# Substitutions in a nanobody against a PepSY domain-containing protein

Our target is a PepSY domain-containing protein from Pseudomonadota: MKKIQSILMVSMLLGTISVPAMADNDERIYRENRNQYITHDKAREIAIESVGGGYVKHDDVDFEYNRQYGAHFEVEVHGQDGREYEIKIDAKTGKVLYKHQDQ

Our starting binder is this nanobody, numbered sequentially along its chain: QVQLQESGGGLVQAGGSLRLSCAVSGIAVSENAMYWYRQAPGKQRELVAIILSSGSTFYADSAKGRFTISRDNTKNTVYLQMDNLKPEDTAVYYCNAFVDGSEYWGQGTQVTVSS

This is the structural model for those sequences.
Amino acid sequence: MKKIQSILMVSMLLGTISVPAMADNDERIYRENRNQYITHDKAREIAIESVGGGYVKHDDVDFEYNRQYGAHFEVEVHGQDGREYEIKIDAKTGKVLYKHQDQ
Amino acid sequence: QVQLQESGGGLVQAGGSLRLSCAVSGIAVSENAMYWYRQAPGKQRELVAIILSSGSTFYADSAKGRFTISRDNTKNTVYLQMDNLKPEDTAVYYCNAFVDGSEYWGQGTQVTVSS
């Protein structure tokens, strides 16, 4: 099970959620609806293309389900420009929903 | 079972060219992102080039304009054409892929550029 340390830092902005999103619940939703979603590997590729090149660590592609973005992937990209990016990708369509450069 | 096998390394004079190959089995290079990395003695492994399943390519600044990543889907092989080589390109070059959440590496091929 991946650590959820970064979720604690973001949960304050999502204060309308009474309990932080749990990786086990999101993983269950993914498995039960797998045929509707793109793969983690495809999400990784979309994220890399969206930032113009970089890499994504083994465990930095997470499926999430919440009210704000619905079923989506959260991808952390280490860009070739040396910057860190947070990308959210619609799990059904592969559309990039959110792109933020951490600096 | 995914396997990556690099070849084509060797000794070359500065300004010369080499073509590296990565023979791939267990996955289709047309359906998966493929990567070239390199590691020089005493340095961390660094990304050199990417080819995505879409065919889009990306390069590290040190490689832009000199290196070209490509693939042959019928041979299931990825290539790195390296032109105008410099001594600082001396490294072990690795082929890499992510498949179903697992990372795969080849054994590496040594490239040595003499001045």

Every structure and binding outcome here comes from prediction, and none has been measured.

## I to S at position 50

We begin with I to S at position 50, and the predicted consequence for complex formation is a large loss. In the starting design, our baseline, this CDR2 isoleucine only grazes target I48 and G54, yet with serine the binder cannot be placed reliably. Such light contacts hardly explain the loss; perhaps isoleucine supports the neighboring binder side chains.

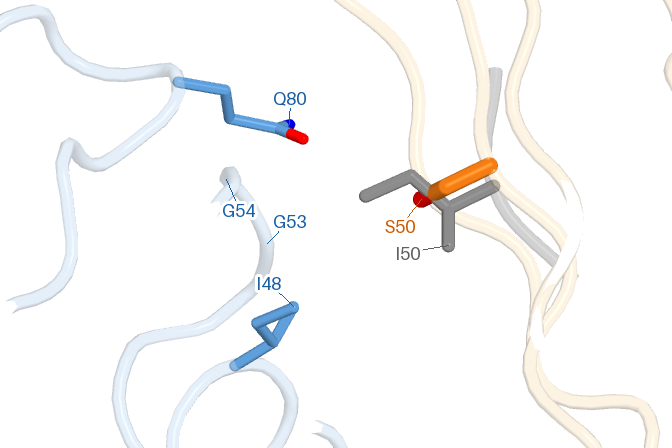
I to S at position 50, with the old side chain gray, the new one orange, and target I48, G53, G54 and Q80 blue. These views use one predicted model apiece and draw its polar contacts as dashes; a bond that most other predictions lack is treated as absent in the text.

## Y to W at position 35 and F to N at position 58

The design with Y to W at position 35 and F to N at position 58 is predicted to engage the target far less strongly than the baseline. Binder Y35 rests against target I48, while binder F58 covers target E49, G52 and G53. With one ring enlarged and the other removed, no convincing complex forms, and this design alone cannot divide the blame.

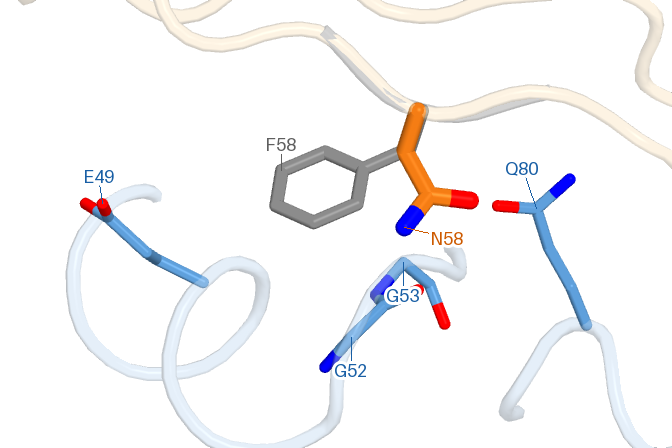
F to N at position 58, overlaid on the baseline pose beside target E49, G52, G53 and Q80.

## S to Y at position 56

For S to Y at position 56, the computed verdict is detrimental. This CDR2 serine makes a hydrogen bond to target E49, and with tyrosine the binder's placement becomes uncertain. Both residues carry a hydroxyl, but tyrosine holds it at the end of a rigid ring, probably poorly positioned for that carboxylate.

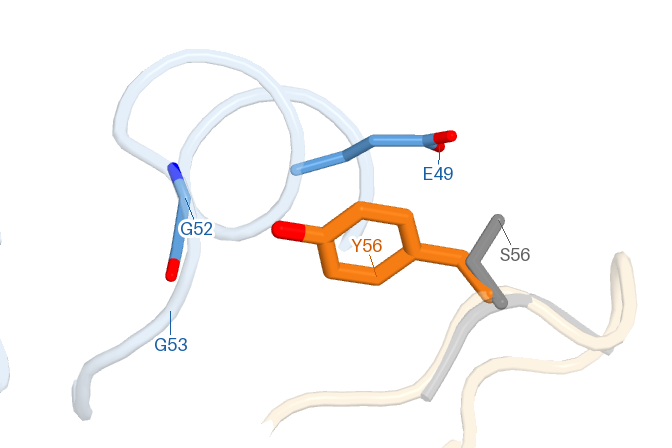
S to Y at position 56, superimposed on the baseline pose near target E49, G52 and G53.

## L to I at position 52

The expected effect on affinity of L to I at position 52 is detrimental. Binder L52 lies against E45 and E49 on the target's helix, whereas the isoleucine design finds no dependable fit. Moving the branch closer to the backbone may spoil the match in shape, so the starting design remains our baseline.

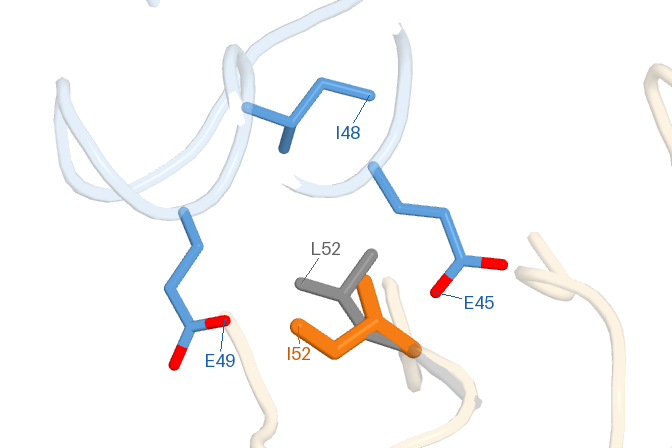
L to I at position 52, overlaid on the baseline pose with target E45, I48 and E49.

## S to R at positions 56 and 102

With S to R at both positions 56 and 102, the prediction is that the binder may well hold the target more tightly. Binder R56 replaces serine's hydrogen bond to target E49 with a salt bridge, and also lies against that glutamate. In CDR3, S102 brushes target H58, while R102 has no lasting partner. Binder F98 also picks up contact with target K57.

The charge pair is a plausible explanation, though the substitutions arrive together. We carry both into the new baseline.

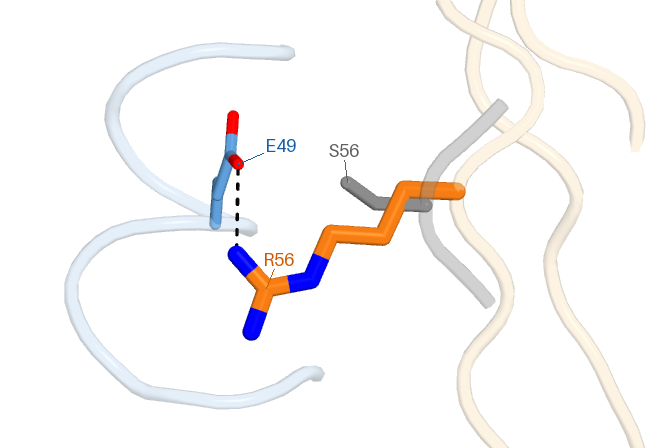
S to R at position 56, beside target E49.

## N to H at position 32

The model says N to H at position 32 strengthens the interface. The CDR1 asparagine just reaches target E45, and histidine lightly touches both D41 and E45. Its ring may suit these acidic neighbors, but such faint contacts leave the cause uncertain. H32 joins the baseline.

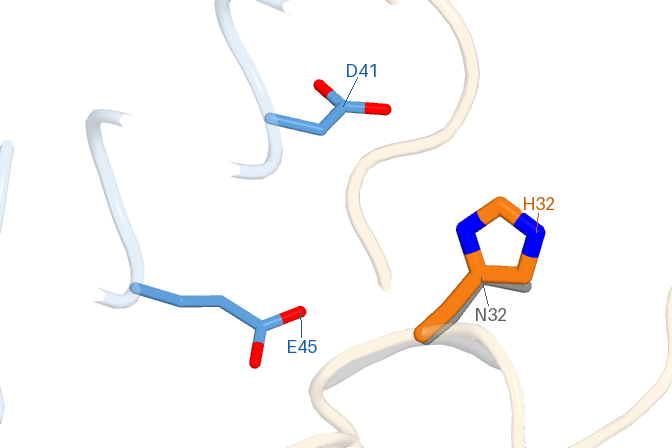
N to H at position 32, near target D41 and E45.

## F to Q at position 58

For F to Q at position 58, the modelled consequence is a large loss in complex formation. The binder's ring lies across target E49, G52 and G53, and with glutamine no reliable arrangement emerges. Glycines leave the backbone exposed, offering a surface that a flat ring probably covers better than a flexible amide does.

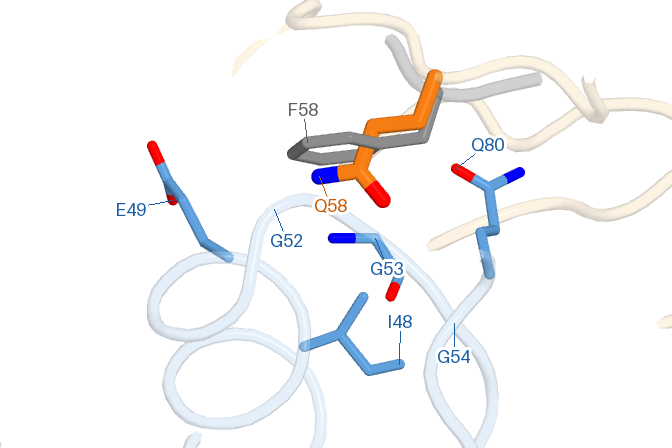
F to Q at position 58, with target I48, E49, G52, G53, G54 and Q80.

## E to Q at position 103

The design with E to Q at position 103 is predicted to engage the target about as strongly as the baseline. Either CDR3 side chain only skims target H58, so the negative charge seems to contribute little in this setting. We keep E103.

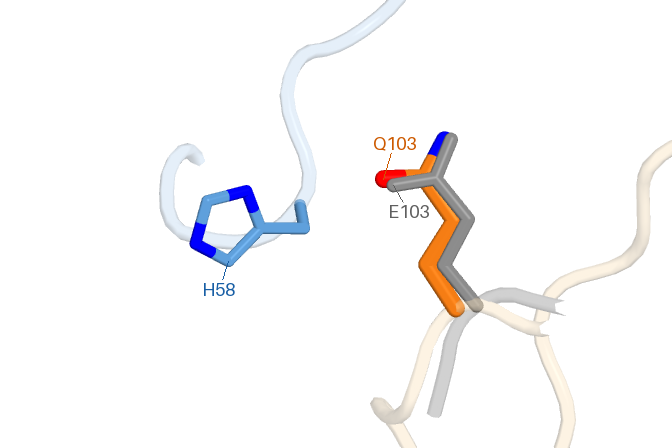
E to Q at position 103, beside target H58.

## F to S at position 98

The computed verdict on F to S at position 98 is strongly detrimental. In CDR3, F98 presses against target R44 and H58. Serine makes a hydrogen bond to R44 but gives up that packing, and binder Y35 also loses its contact with target I48. A small polar group apparently cannot stand in for nonpolar bulk here.

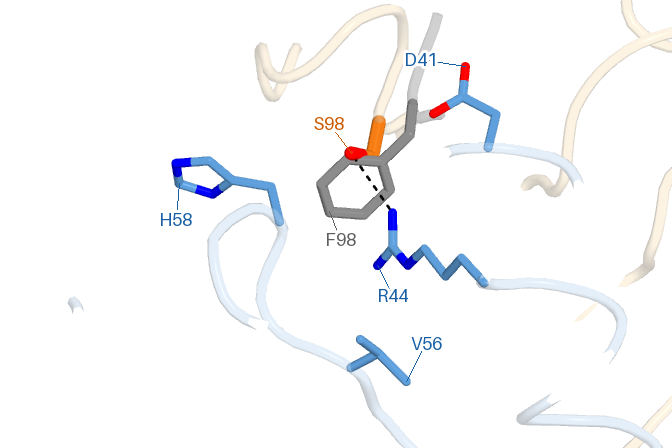
F to S at position 98, among target D41, R44, V56 and H58.

## F to D at position 98

F to D at position 98 has a detrimental effect on predicted affinity. Aspartate trades the ring's packing against target R44 for a salt bridge and still meets target H58, but binder Y35 again loses target I48. Even a complementary charge seems insufficient to repay the lost hydrophobic contact, and the baseline stands.

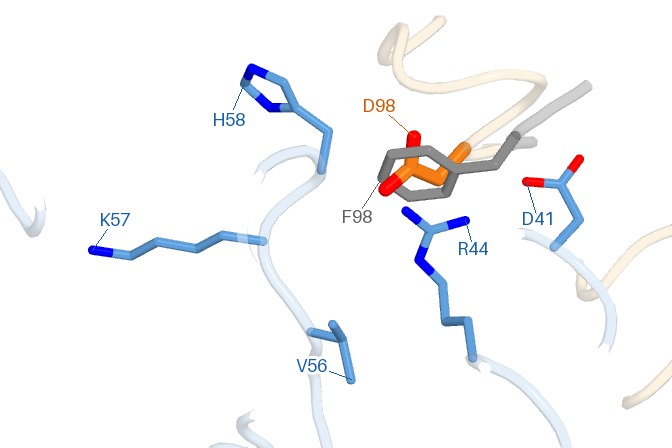
F to D at position 98, among target D41, R44, V56, K57 and H58.

## R to S at position 56

With R to S at position 56, the binder is expected to hold the target less tightly. The salt bridge and packing at target E49 revert to a hydrogen bond. Because binder R102 stays in place, this reversal isolates position 56 and tells us that its arginine helps in its own right. We keep R56.

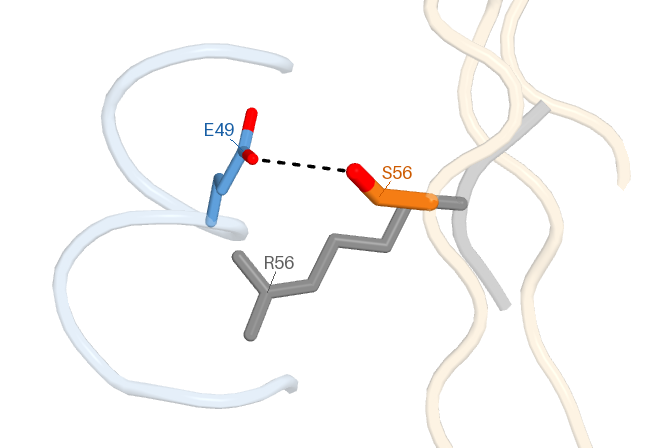
R to S at position 56, next to target E49.

## F to N at position 58

The model says F to N at position 58 greatly weakens the interface. Without the ring over target E49, G52 and G53, the binder has no well-defined position. We saw this substitution paired with binder W35, and now we know it is enough to cause a large loss alone.

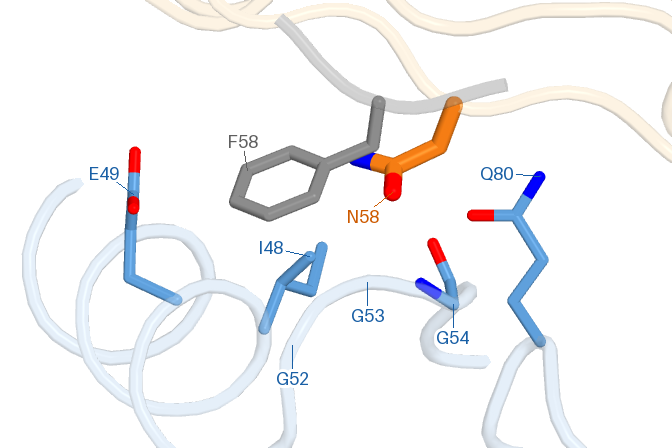
F to N at position 58, with target I48, E49, G52, G53, G54 and Q80.

## F to W at position 98 and D to I at position 100

Combine F to W at position 98 with D to I at position 100, and the predicted consequence is a large loss in complex formation. Tryptophan retains the packing against target R44 and H58. Isoleucine retains the backbone hydrogen bond to target D41 and removes a nearby like charge. The contacts therefore don't explain the result. Tryptophan might be too bulky, but either substitution could be responsible.

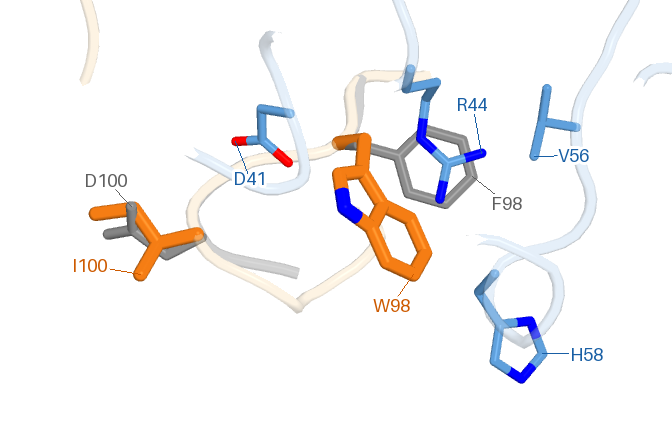
F to W at position 98 and D to I at position 100, with target D41, R44, V56 and H58.

## F to L at position 58 and E to K at position 103

The design with F to L at position 58 and E to K at position 103 is expected to engage the target far more weakly than the baseline. No trustworthy complex appears. In the baseline, binder F58 covers target E49, G52 and G53, while binder E103 only grazes target H58. That makes the missing ring the likelier cause, although the charge reversal may contribute.

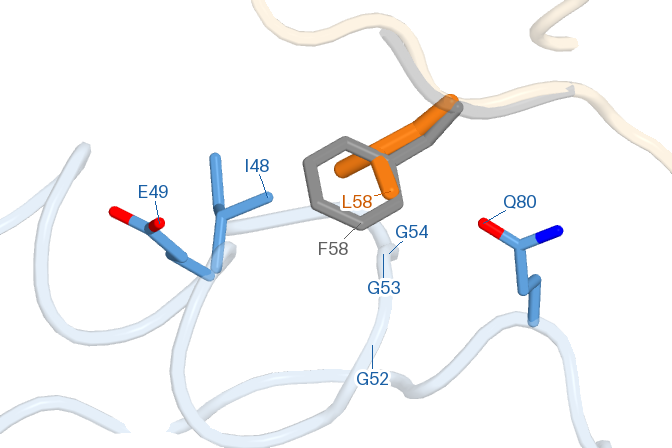
F to L at position 58, overlaid on the baseline pose with target I48, E49, G52, G53, G54 and Q80.

## F to I at position 98

The computed verdict on F to I at position 98 is strongly beneficial. Like phenylalanine, isoleucine sits against target R44 and H58. The difference appears nearby, where binder E103 now packs against target H58 and makes a hydrogen bond to it.

A compact hydrophobic side chain may preserve the nonpolar contact that serine and aspartate cannot supply, while letting CDR3 settle closer than a ring allows. I98 enters the baseline.

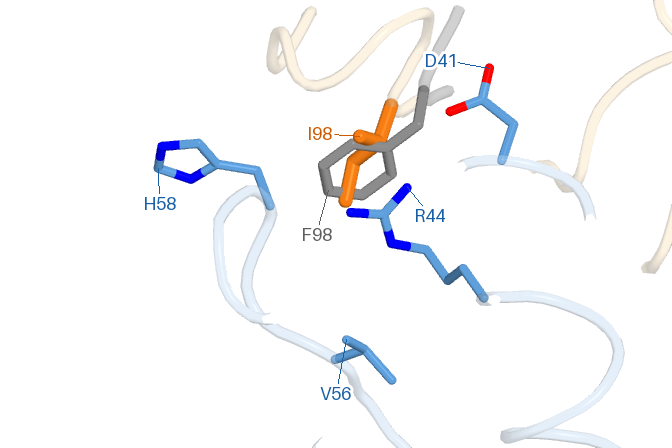
F to I at position 98, among target D41, R44, V56 and H58.

## R to P at position 56 and E to D at position 103

Together, R to P at position 56 and E to D at position 103 have a detrimental effect on predicted affinity. Proline gives up the salt bridge and scarcely reaches target E49. The shorter aspartate loses the hydrogen bond and packing at target H58, merely brushing it and target Y55. Either loss could matter, and we keep neither substitution.

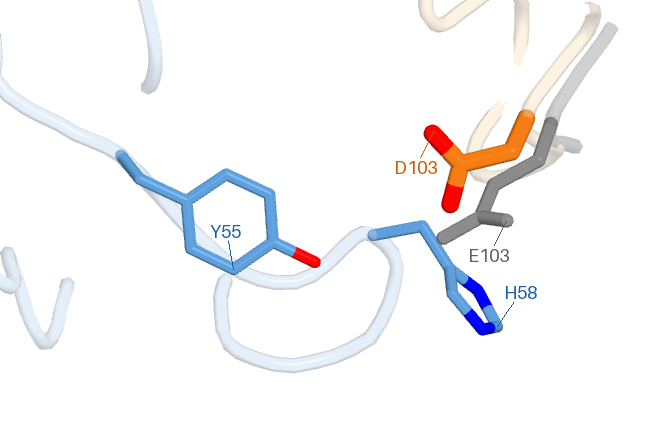
E to D at position 103, near target Y55 and H58.

## D to G at position 100 and R to S at position 102

With D to G at position 100 and R to S at position 102, the prediction is that the binder may well hold the target much as before. Glycine preserves the backbone hydrogen bond to target D41 while removing the like charge, and neither residue at binder position 102 makes a persistent contact. Both side chains look dispensable, unless their effects cancel. The baseline is unchanged.

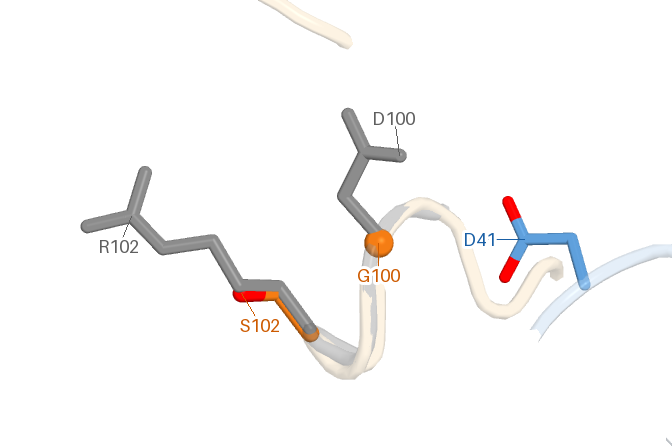
D to G at position 100 and R to S at position 102, with target D41.

## The substitutions carried forward

The best design combines N to H at position 32, S to R at positions 56 and 102, and F to I at position 98. It is predicted to bind far better than the start, with a confidently modelled interface.

Here is its sequence: QVQLQESGGGLVQAGGSLRLSCAVSGIAVSEHAMYWYRQAPGKQRELVAIILSSGRTFYADSAKGRFTISRDNTKNTVYLQMDNLKPEDTAVYYCNAIVDGREYWGQGTQVTVSS

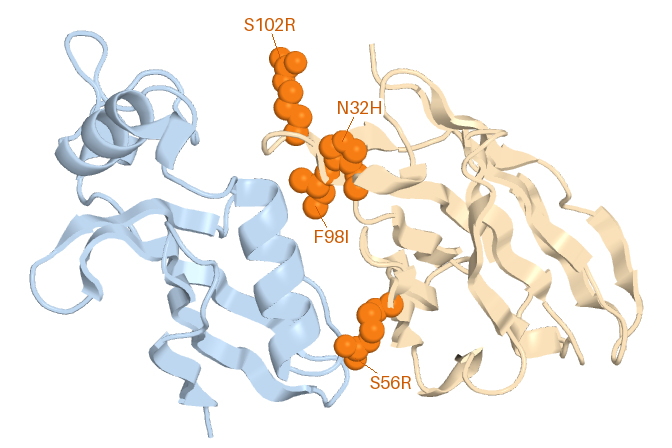
The whole final complex, with the target pale blue, the binder pale orange and the substituted side chains as orange spheres.

So what does this target want? Along its helix, the predictions favor binder R56 pairing with target E49, binder Y35 against target I48, and binder L52 against target E45. Binder A33 and S53 also hold that glutamate through hydrogen bonds, and histidine is preferred to asparagine nearby at position 32.

Over the target's glycine-rich loop, they favor the flat ring of binder F58, with binder L47 and I50 against target G54 and the backbone of binder Y59 bonded to target Q80. In CDR3, they favor compact, hydrophobic I98 against target R44 and H58, with E103 long enough to reach that histidine. Binder position 100 appears to contribute through its backbone.

The predictions argue against serine at binder position 50, isoleucine at 52, tyrosine at 56, giving up the ring at 58, and small polar residues at 98, even when those offer a new hydrogen bond or salt bridge.